# Side-chain edits in a minibinder designed against a VanZ family protein

The target was a VanZ family protein from Bacillaceae, or possibly one domain of it: MRKTLLIFLLLAIFYASNTPGLKATKPETWISLPSLKENVNLSTIFQPGSRFYKPVPFEPAKEFIARKSAHITFFGLLTLLFFWNLPKRRGRYALAVLLTGLFAFTDEIHQAFILDRDGRLTDVLLDTTSGAIVMLIVYWINRKRRLEENQHYA

The starting design was an 89-residue minibinder: SIISILKINVRFQIRLLKESDDIIIVAMALHLISVFAAQGQGHEKIAELEKIPEEIASPPPSPKEKKKLRKKRKKLMIEILKEMLKALE

Here is the predicted structure of the unmutated complex.
Amino acid sequence: MRKTLLIFLLLAIFYASNTPGLKATKPETWISLPSLKENVNLSTIFQPGSRFYKPVPFEPAKEFIARKSAHITFFGLLTLLFFWNLPKRRGRYALAVLLTGLFAFTDEIHQAFILDRDGRLTDVLLDTTSGAIVMLIVYWINRKRRLEENQHYA
Amino acid sequence: SIISILKINVRFQIRLLKESDDIIIVAMALHLISVFAAQGQGHEKIAELEKIPEEIASPPPSPKEKKKLRKKRKKLMIEILKEMLKALE
């Protein structure tokens, strides 16, 4: 079940990034055929001054909040599912955040090729930070549980 | 640099593919390959990869055939990622 949920989430994120012109607040945009931009390649994406390095242009506050909330929610959950699927050993928390960051980076590059979508470095940072925060919360919950267990049996 | 970070991602995915057949690792590598394909490169090997039958084939492949197909898929995916790494140099 945990692998199935992770695969489903990976597919859902891929679908959203592969959908041209997707607007979080406009469900009519959630179904469209994939289409690539013309004249875009890795050189143009990473060129100094490209859209990749710029903040999101003006958009209504509703759409901005919805889109950032979706990033926080999906990539926070992604990190949790990576963690749930990783073996219980040293570095499990850090590895879950690393996998999330690598996937987020690939995802923003993917979006940069899709018509009416953009890839943004700021979104890579948001996604990775969201995962890191979730791992801190999980760590604190697990630490609190152990402290309560020790007090109960002490 | 950003290009260096992408190279690290590609190298990490190659290492994971060499060490595991886990479907999650395969899915993450396919996502990275889709980025390379969008650039307009590696189409010949990507087309060959798309021809490899999956578990939805009719009739369904035997367990022995599934293992052989997974090995072929893994080898092709690693070759595509190495091509991407070379193109980034």

The site was largely helical and hydrophobic. Binder helix 1 lay against target Leu42, Phe46, Tyr53, Leu102 and Phe105. Helix 2 ran from target Leu6 and Ile7, past the more polar Thr106, Asp107 and His110, to Phe113.

All structures and binding changes were computed, not measured in the laboratory. Each variant was made by editing the reference, meaning the best binder design up to that point.

1. Per the model, Leu6→Ala + Leu88→Met probably lowered affinity sharply. Binder Leu6, in helix 1, had rested against target Leu42, Phe105 and Ile109, whereas Leu88, in helix 4, only grazed target Leu42. The variant could not be placed reliably. Lost hydrophobic bulk at position 6 was a plausible cause, although the edits were not separated.

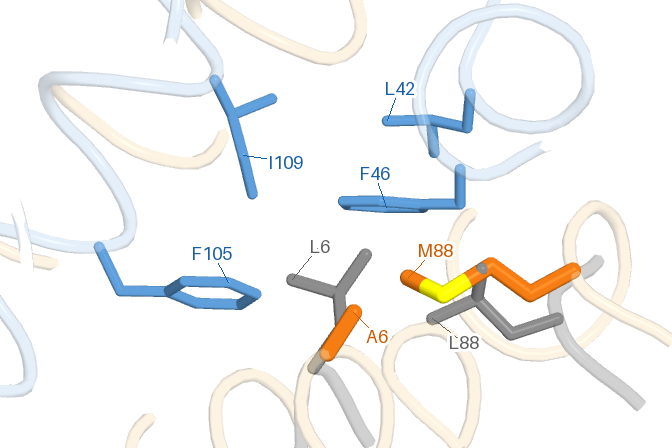
Leu6→Ala + Leu88→Met, with old side chains in gray, new ones in orange, and target Leu42, Phe46, Phe105 and Ile109 in blue. Throughout, dashed lines are the polar contacts of just the one model drawn; only those that persist from model to model count as bonds in the text.

2. I judged Met28→Tyr + His31→Leu a heavy loser for predicted binding. In helix 2, Met28 had touched target Phe82, and His31 had sat among target Phe14, Phe103, Thr106 and Asp107. No dependable complex emerged. Either a bulkier ring at position 28 or lost polarity at position 31 could have been responsible.

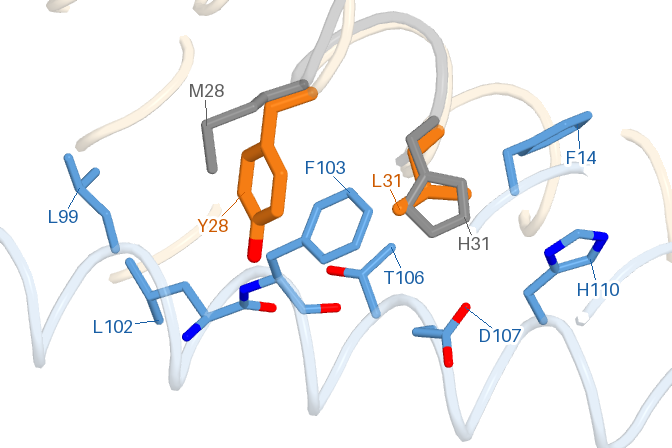
Met28→Tyr + His31→Leu, laid onto the reference pose near target Phe14, Phe103, Thr106 and Asp107.

3. As for Leu6→Phe, predicted binding was essentially unaffected, and the reference stood. The ring kept target Phe105 and Ile109 as partners and exchanged Leu42 for Phe46, while binder Phe12 shifted from target Leu99 to Leu98. This patch apparently accepted a larger hydrophobic residue without rewarding it.

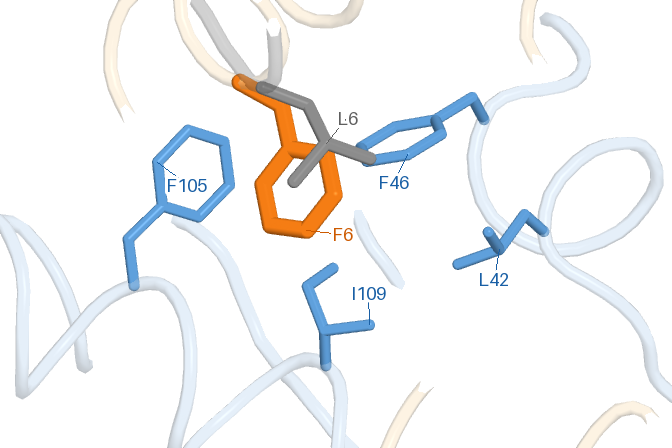
Leu6→Phe beside target Leu42, Phe46, Phe105 and Ile109.

4. With Ile3→Val applied, modelled binding was reduced. Isoleucine in helix 1 had leaned on target Phe46, which valine, one carbon smaller, scarcely reached. The position seemed to need enough length to cover that ring.

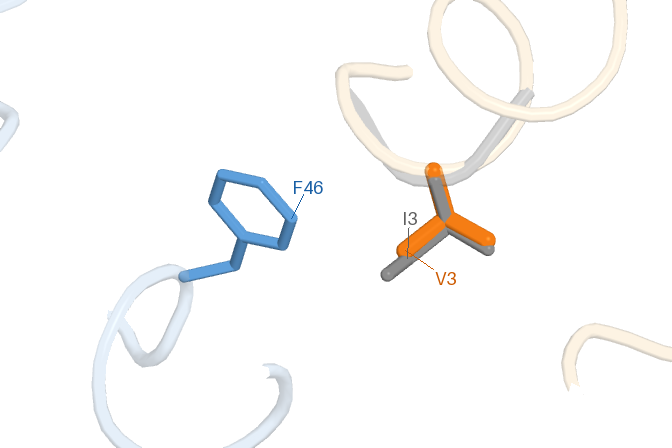
Ile3→Val beside target Phe46.

5. According to the model, Ile24→Leu probably weakened affinity greatly. Ile24, early in helix 2, had nestled against target Leu6, Ile7 and Leu10, and the variant had no credible placement. Because the two side chains are isomers, the result suggested that branching mattered here beyond hydrophobicity alone.

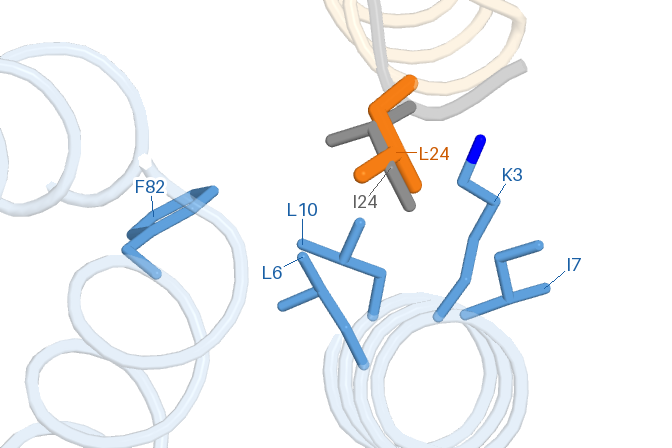
Ile24→Leu among target Lys3, Leu6, Ile7, Leu10 and Phe82.

6. I counted Ile2→Ala a winner for predicted binding, and it became the reference. At the start of helix 1, isoleucine had contacted target Phe46, Tyr53 and Phe105, of which alanine kept only Phe46. Binder Gln39 gained a hydrogen bond to the backbone of target Leu42, while binder Phe12 left target Leu99. The smaller residue may have let the helices settle more favorably.

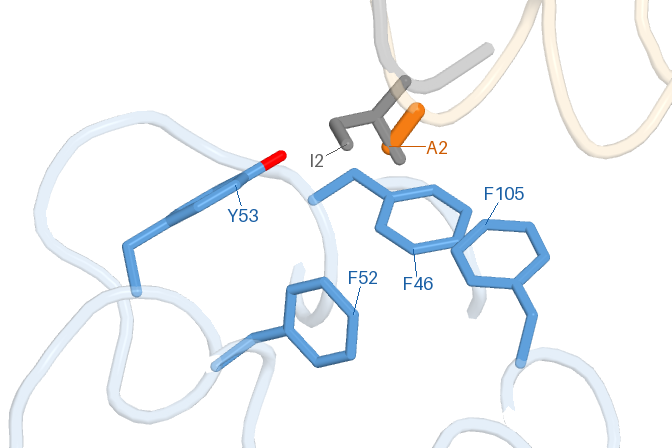
Ile2→Ala beside target Phe46, Phe52, Tyr53 and Phe105.

7. In the case of Leu6→Met + Ile23→Val, computed binding suffered. Met6 traded target Leu42 for Phe46, and Val23, in helix 2, retained target Lys3 and Ile7. Binder Ala38 gained target Leu36, but binder Leu32 and Val35 lost target Thr106 and Ile109, respectively. Looser seating of helix 2 was a possible explanation, attributable to neither edit alone.

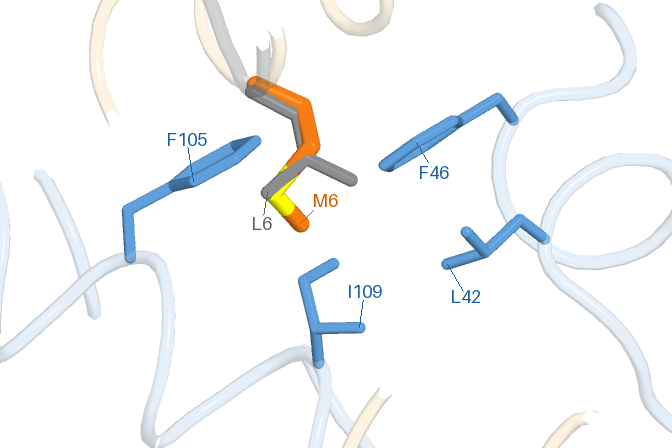
Leu6→Met beside target Leu42, Phe46, Phe105 and Ile109.

8. With Phe12→Met + Val35→Ala in place, binding was predicted to fall steeply. Phe12, in helix 1, had covered target Leu102, and Val35, in helix 2, had met target Ile109 and His110. The variant's position on the target was uncertain. Both edits shrank nonpolar side chains, perhaps loosening both helices at once.

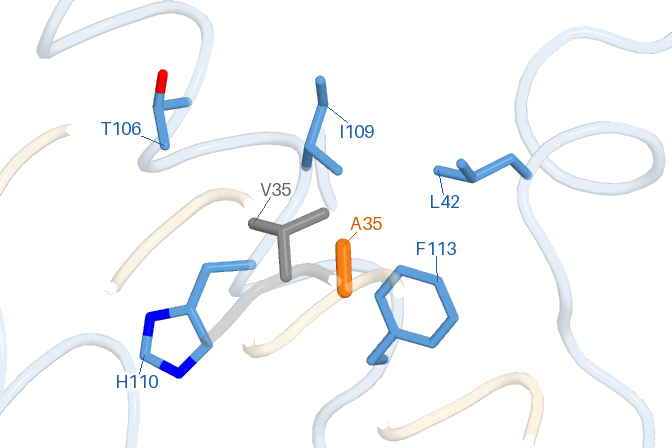
Val35→Ala near target Thr106, Ile109, His110 and Phe113.

9. Per the model, Val35→Ile probably did little to affinity, and it was not carried forward. Isoleucine preserved the contacts with target Ile109 and His110 and added Thr106. There appeared to be room for another carbon, but no clear benefit.

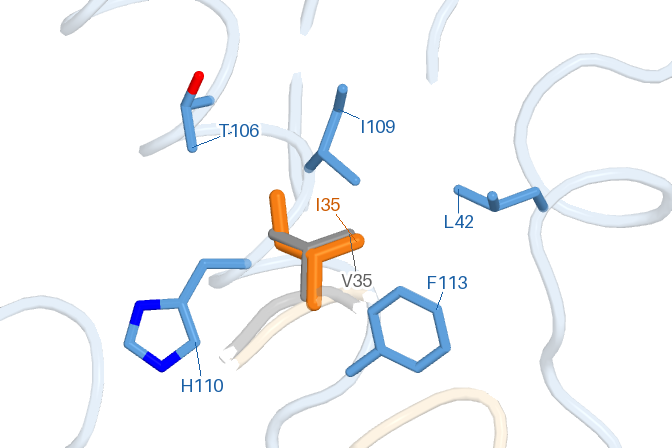
Val35→Ile near target Thr106, Ile109, His110 and Phe113.

10. I rated Ala2→Arg + Leu6→Ile a severe loser for modelled binding. Ala2 had touched target Phe46, and binder Leu6 had met target Leu42, Phe105 and Ile109. No trustworthy arrangement was found for the variant. A long, charged arginine may have fitted the aromatic patch poorly, or β-branching at position 6 may have disturbed packing.

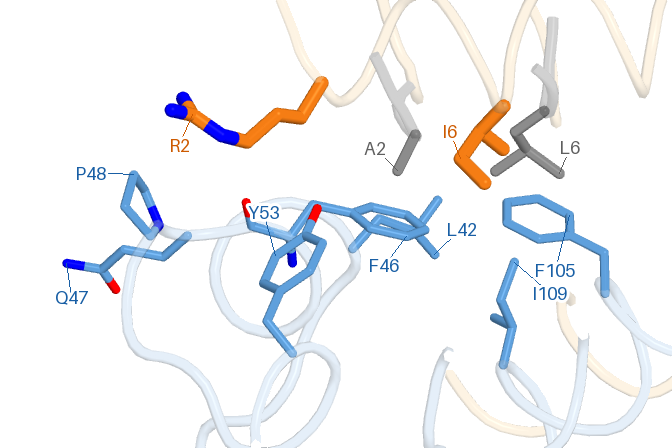
Ala2→Arg + Leu6→Ile near target Leu42, Phe46, Tyr53, Phe105 and Ile109.

11. As for Ile3→Met + Ser4→Glu, predicted binding improved, and both edits joined Ala2 in the reference. Met3 kept target Phe46 and extended to Leu42, although binder Leu6 lost target Ile109. Position 4, also in helix 1, made no persistent target contact before or after. A benefit from methionine's reach would agree with variant 4, but a contribution from glutamate could not be excluded.

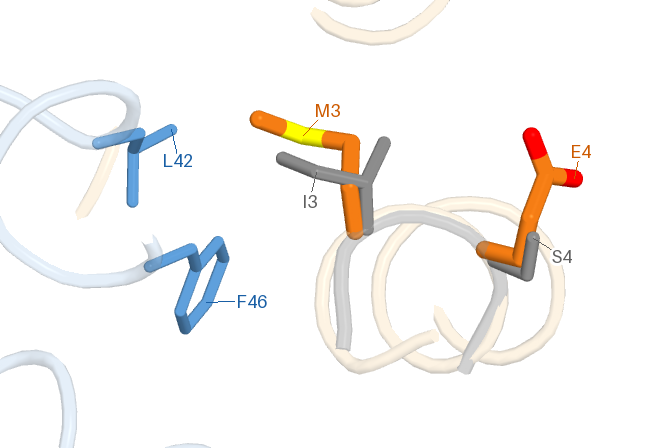
Ile3→Met + Ser4→Glu with target Leu42 and Phe46.

12. With His31→Phe applied, expected binding was greatly reduced. Phenylalanine retained target Phe14, Phe103, Thr106 and Asp107 and added His110, so the contacts alone did not explain the loss. Histidine's smaller, polar ring may better suit target Thr106 and Asp107, a reading also consistent with the leucine in variant 2.

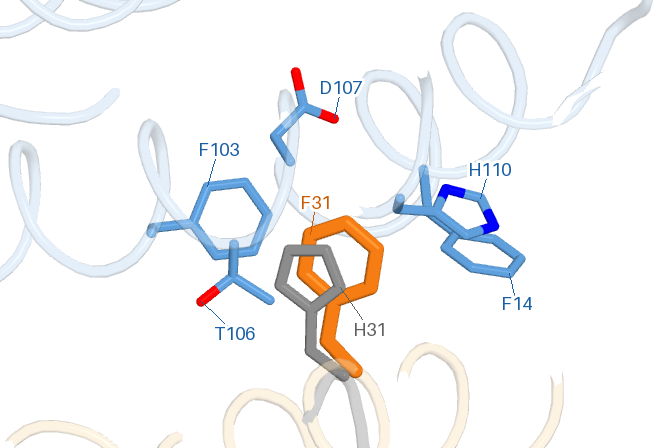
His31→Phe among target Phe14, Phe103, Thr106, Asp107 and His110.

13. The model indicated that Ala2→Ser + Ile8→Phe probably boosted affinity, and this variant became the reference. Ser2 kept target Phe46, added Phe105 and formed a hydrogen bond with Tyr53. In helix 1, Phe8 reached target Leu102, whereas Ile8 had lacked a stable partner. Binder Met3 lost target Leu42. The small hydroxyl group, the added aromatic surface or both could have supplied the gain.

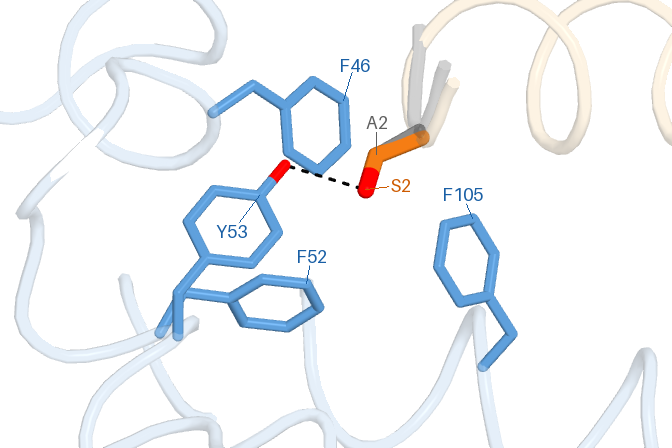
Ala2→Ser beside target Phe46, Phe52, Tyr53 and Phe105.

14. I judged Ser2→Ala + Leu32→Met a loser for predicted binding. Alanine gave up target Phe105 and the hydrogen bond to Tyr53. Met32, in helix 2, touched target Thr106 as leucine had, while binder Val35 lost target Ile109. Removal of the hydroxyl may have outweighed new contacts further along helix 1, though methionine could also have contributed.

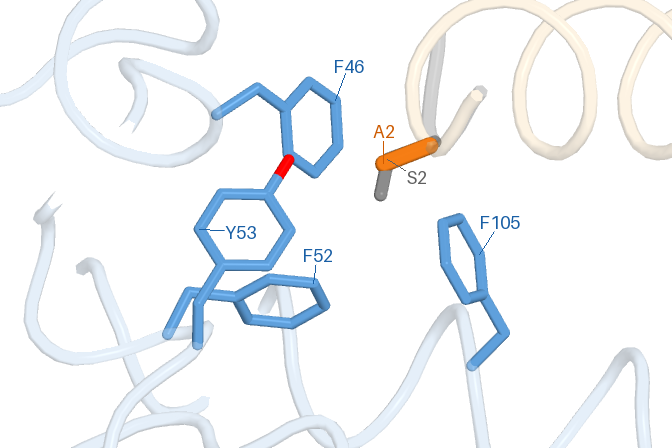
Ser2→Ala beside target Phe46, Phe52, Tyr53 and Phe105.

15. In the case of Ser2→Ile + Asn9→Gln, modelled binding suffered. Isoleucine lay against target Phe46, Tyr53 and Phe105 but could not form serine's hydrogen bond. Gln9, in helix 1, preserved asparagine's packing against target Leu102 and its hydrogen bond to Thr106, adding another to the Leu102 backbone. The result echoed variant 6 in suggesting that bulk at position 2 was unfavorable, although glutamine's effect was not isolated.

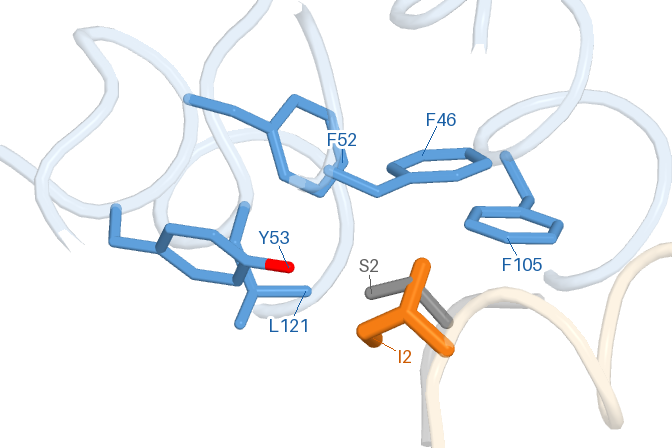
Ser2→Ile beside target Phe46, Phe52, Tyr53, Phe105 and Leu121.

16. With Ser2→Ala + Leu49→Ser introduced, computed binding dropped sharply. Alanine kept target Phe46 and Phe105 but lost the bond to Tyr53. Position 49, in helix 3, had no lasting target contact in either form, yet binder Leu32 and Val35 parted from target Thr106 and His110, respectively. A polar residue there may have weakened the fold supporting helix 2, compounding the lost hydrogen bond.

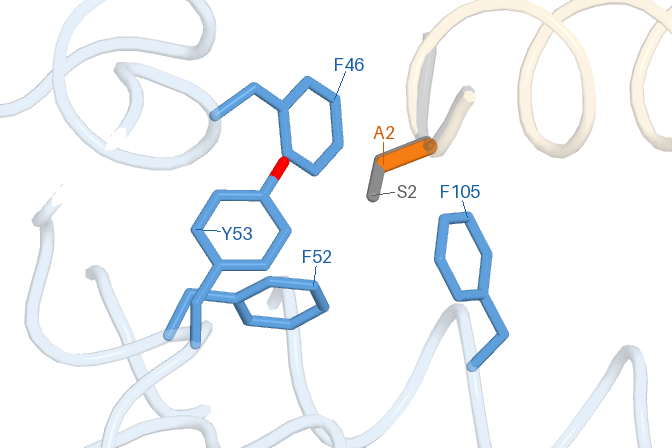
Ser2→Ala with target Phe46, Phe52, Tyr53 and Phe105.

17. Per the model, Leu6→Lys + Ile24→Phe probably lowered affinity severely. Binder Leu6 had rested on target Leu42 and Phe46, and Ile24 on target Lys3, Leu6 and Ile7. No convincing binding arrangement remained. A charge in the first patch or an oversized ring in the second could each have accounted for this.

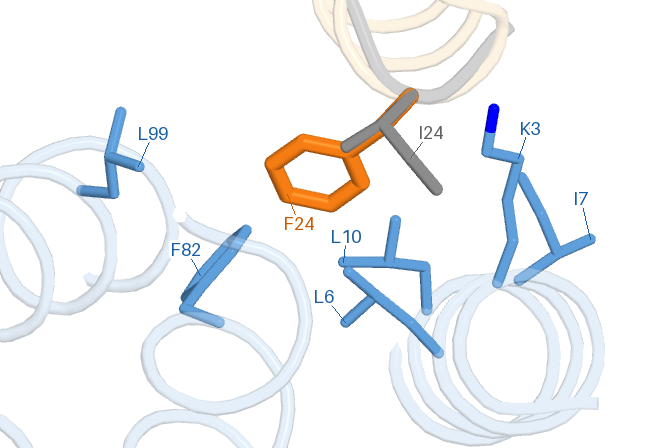
Ile24→Phe, laid onto the reference pose near target Lys3, Leu6, Ile7 and Leu10.

The best design overall was variant 13, which differed from the start by Ile2→Ser + Ile3→Met + Ser4→Glu + Ile8→Phe. Its interface was modelled with confidence, and its predicted binding was far better than that of the starting design. Its sequence was: SSMEILKFNVRFQIRLLKESDDIIIVAMALHLISVFAAQGQGHEKIAELEKIPEEIASPPPSPKEKKKLRKKRKKLMIEILKEMLKALE

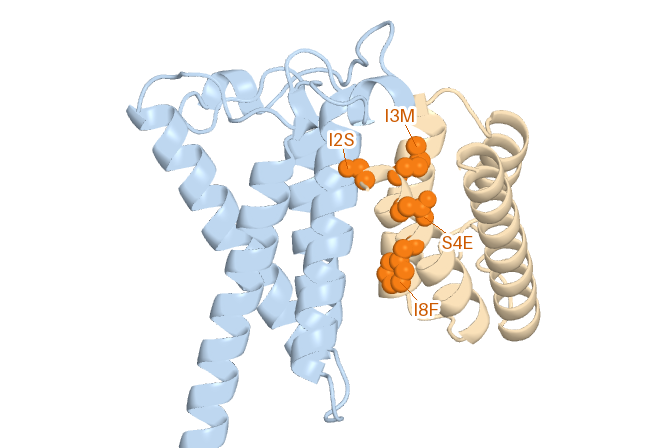
The final complex, with the target in pale blue, the binder in pale orange and side chains that differ from the start as orange spheres.

Taken together, the predictions favored an interface carried by helices 1 and 2. In helix 1, they preferred a small residue at position 2, with serine able to bond to target Tyr53, and a long hydrophobic residue at position 3 against target Phe46. Leucine or phenylalanine served at position 6. In the best design, binder Phe8 and Phe12 covered target Leu102, and binder Asn9 bonded to target Thr106, although none of these was tested alone.

In helix 2, the predictions favored isoleucine at position 24, histidine at position 31 beside target Thr106 and Asp107, and valine or isoleucine at position 35. The salt bridge from binder Asp22 to target Lys3 and the hydrogen bond from binder Gln39 to the target Leu42 backbone flanked this surface, but neither binder residue was edited.

The clearest changes to avoid, as modelled, were isoleucine at position 2, valine at 3, leucine at 24 and phenylalanine at 31. Paired edits cautioned less directly against charge at positions 2 and 6, smaller side chains at 6, 12 and 35, and a polar residue at 49. Side-chain shape and polarity appeared to matter more for predicted binding than simply touching more of the target.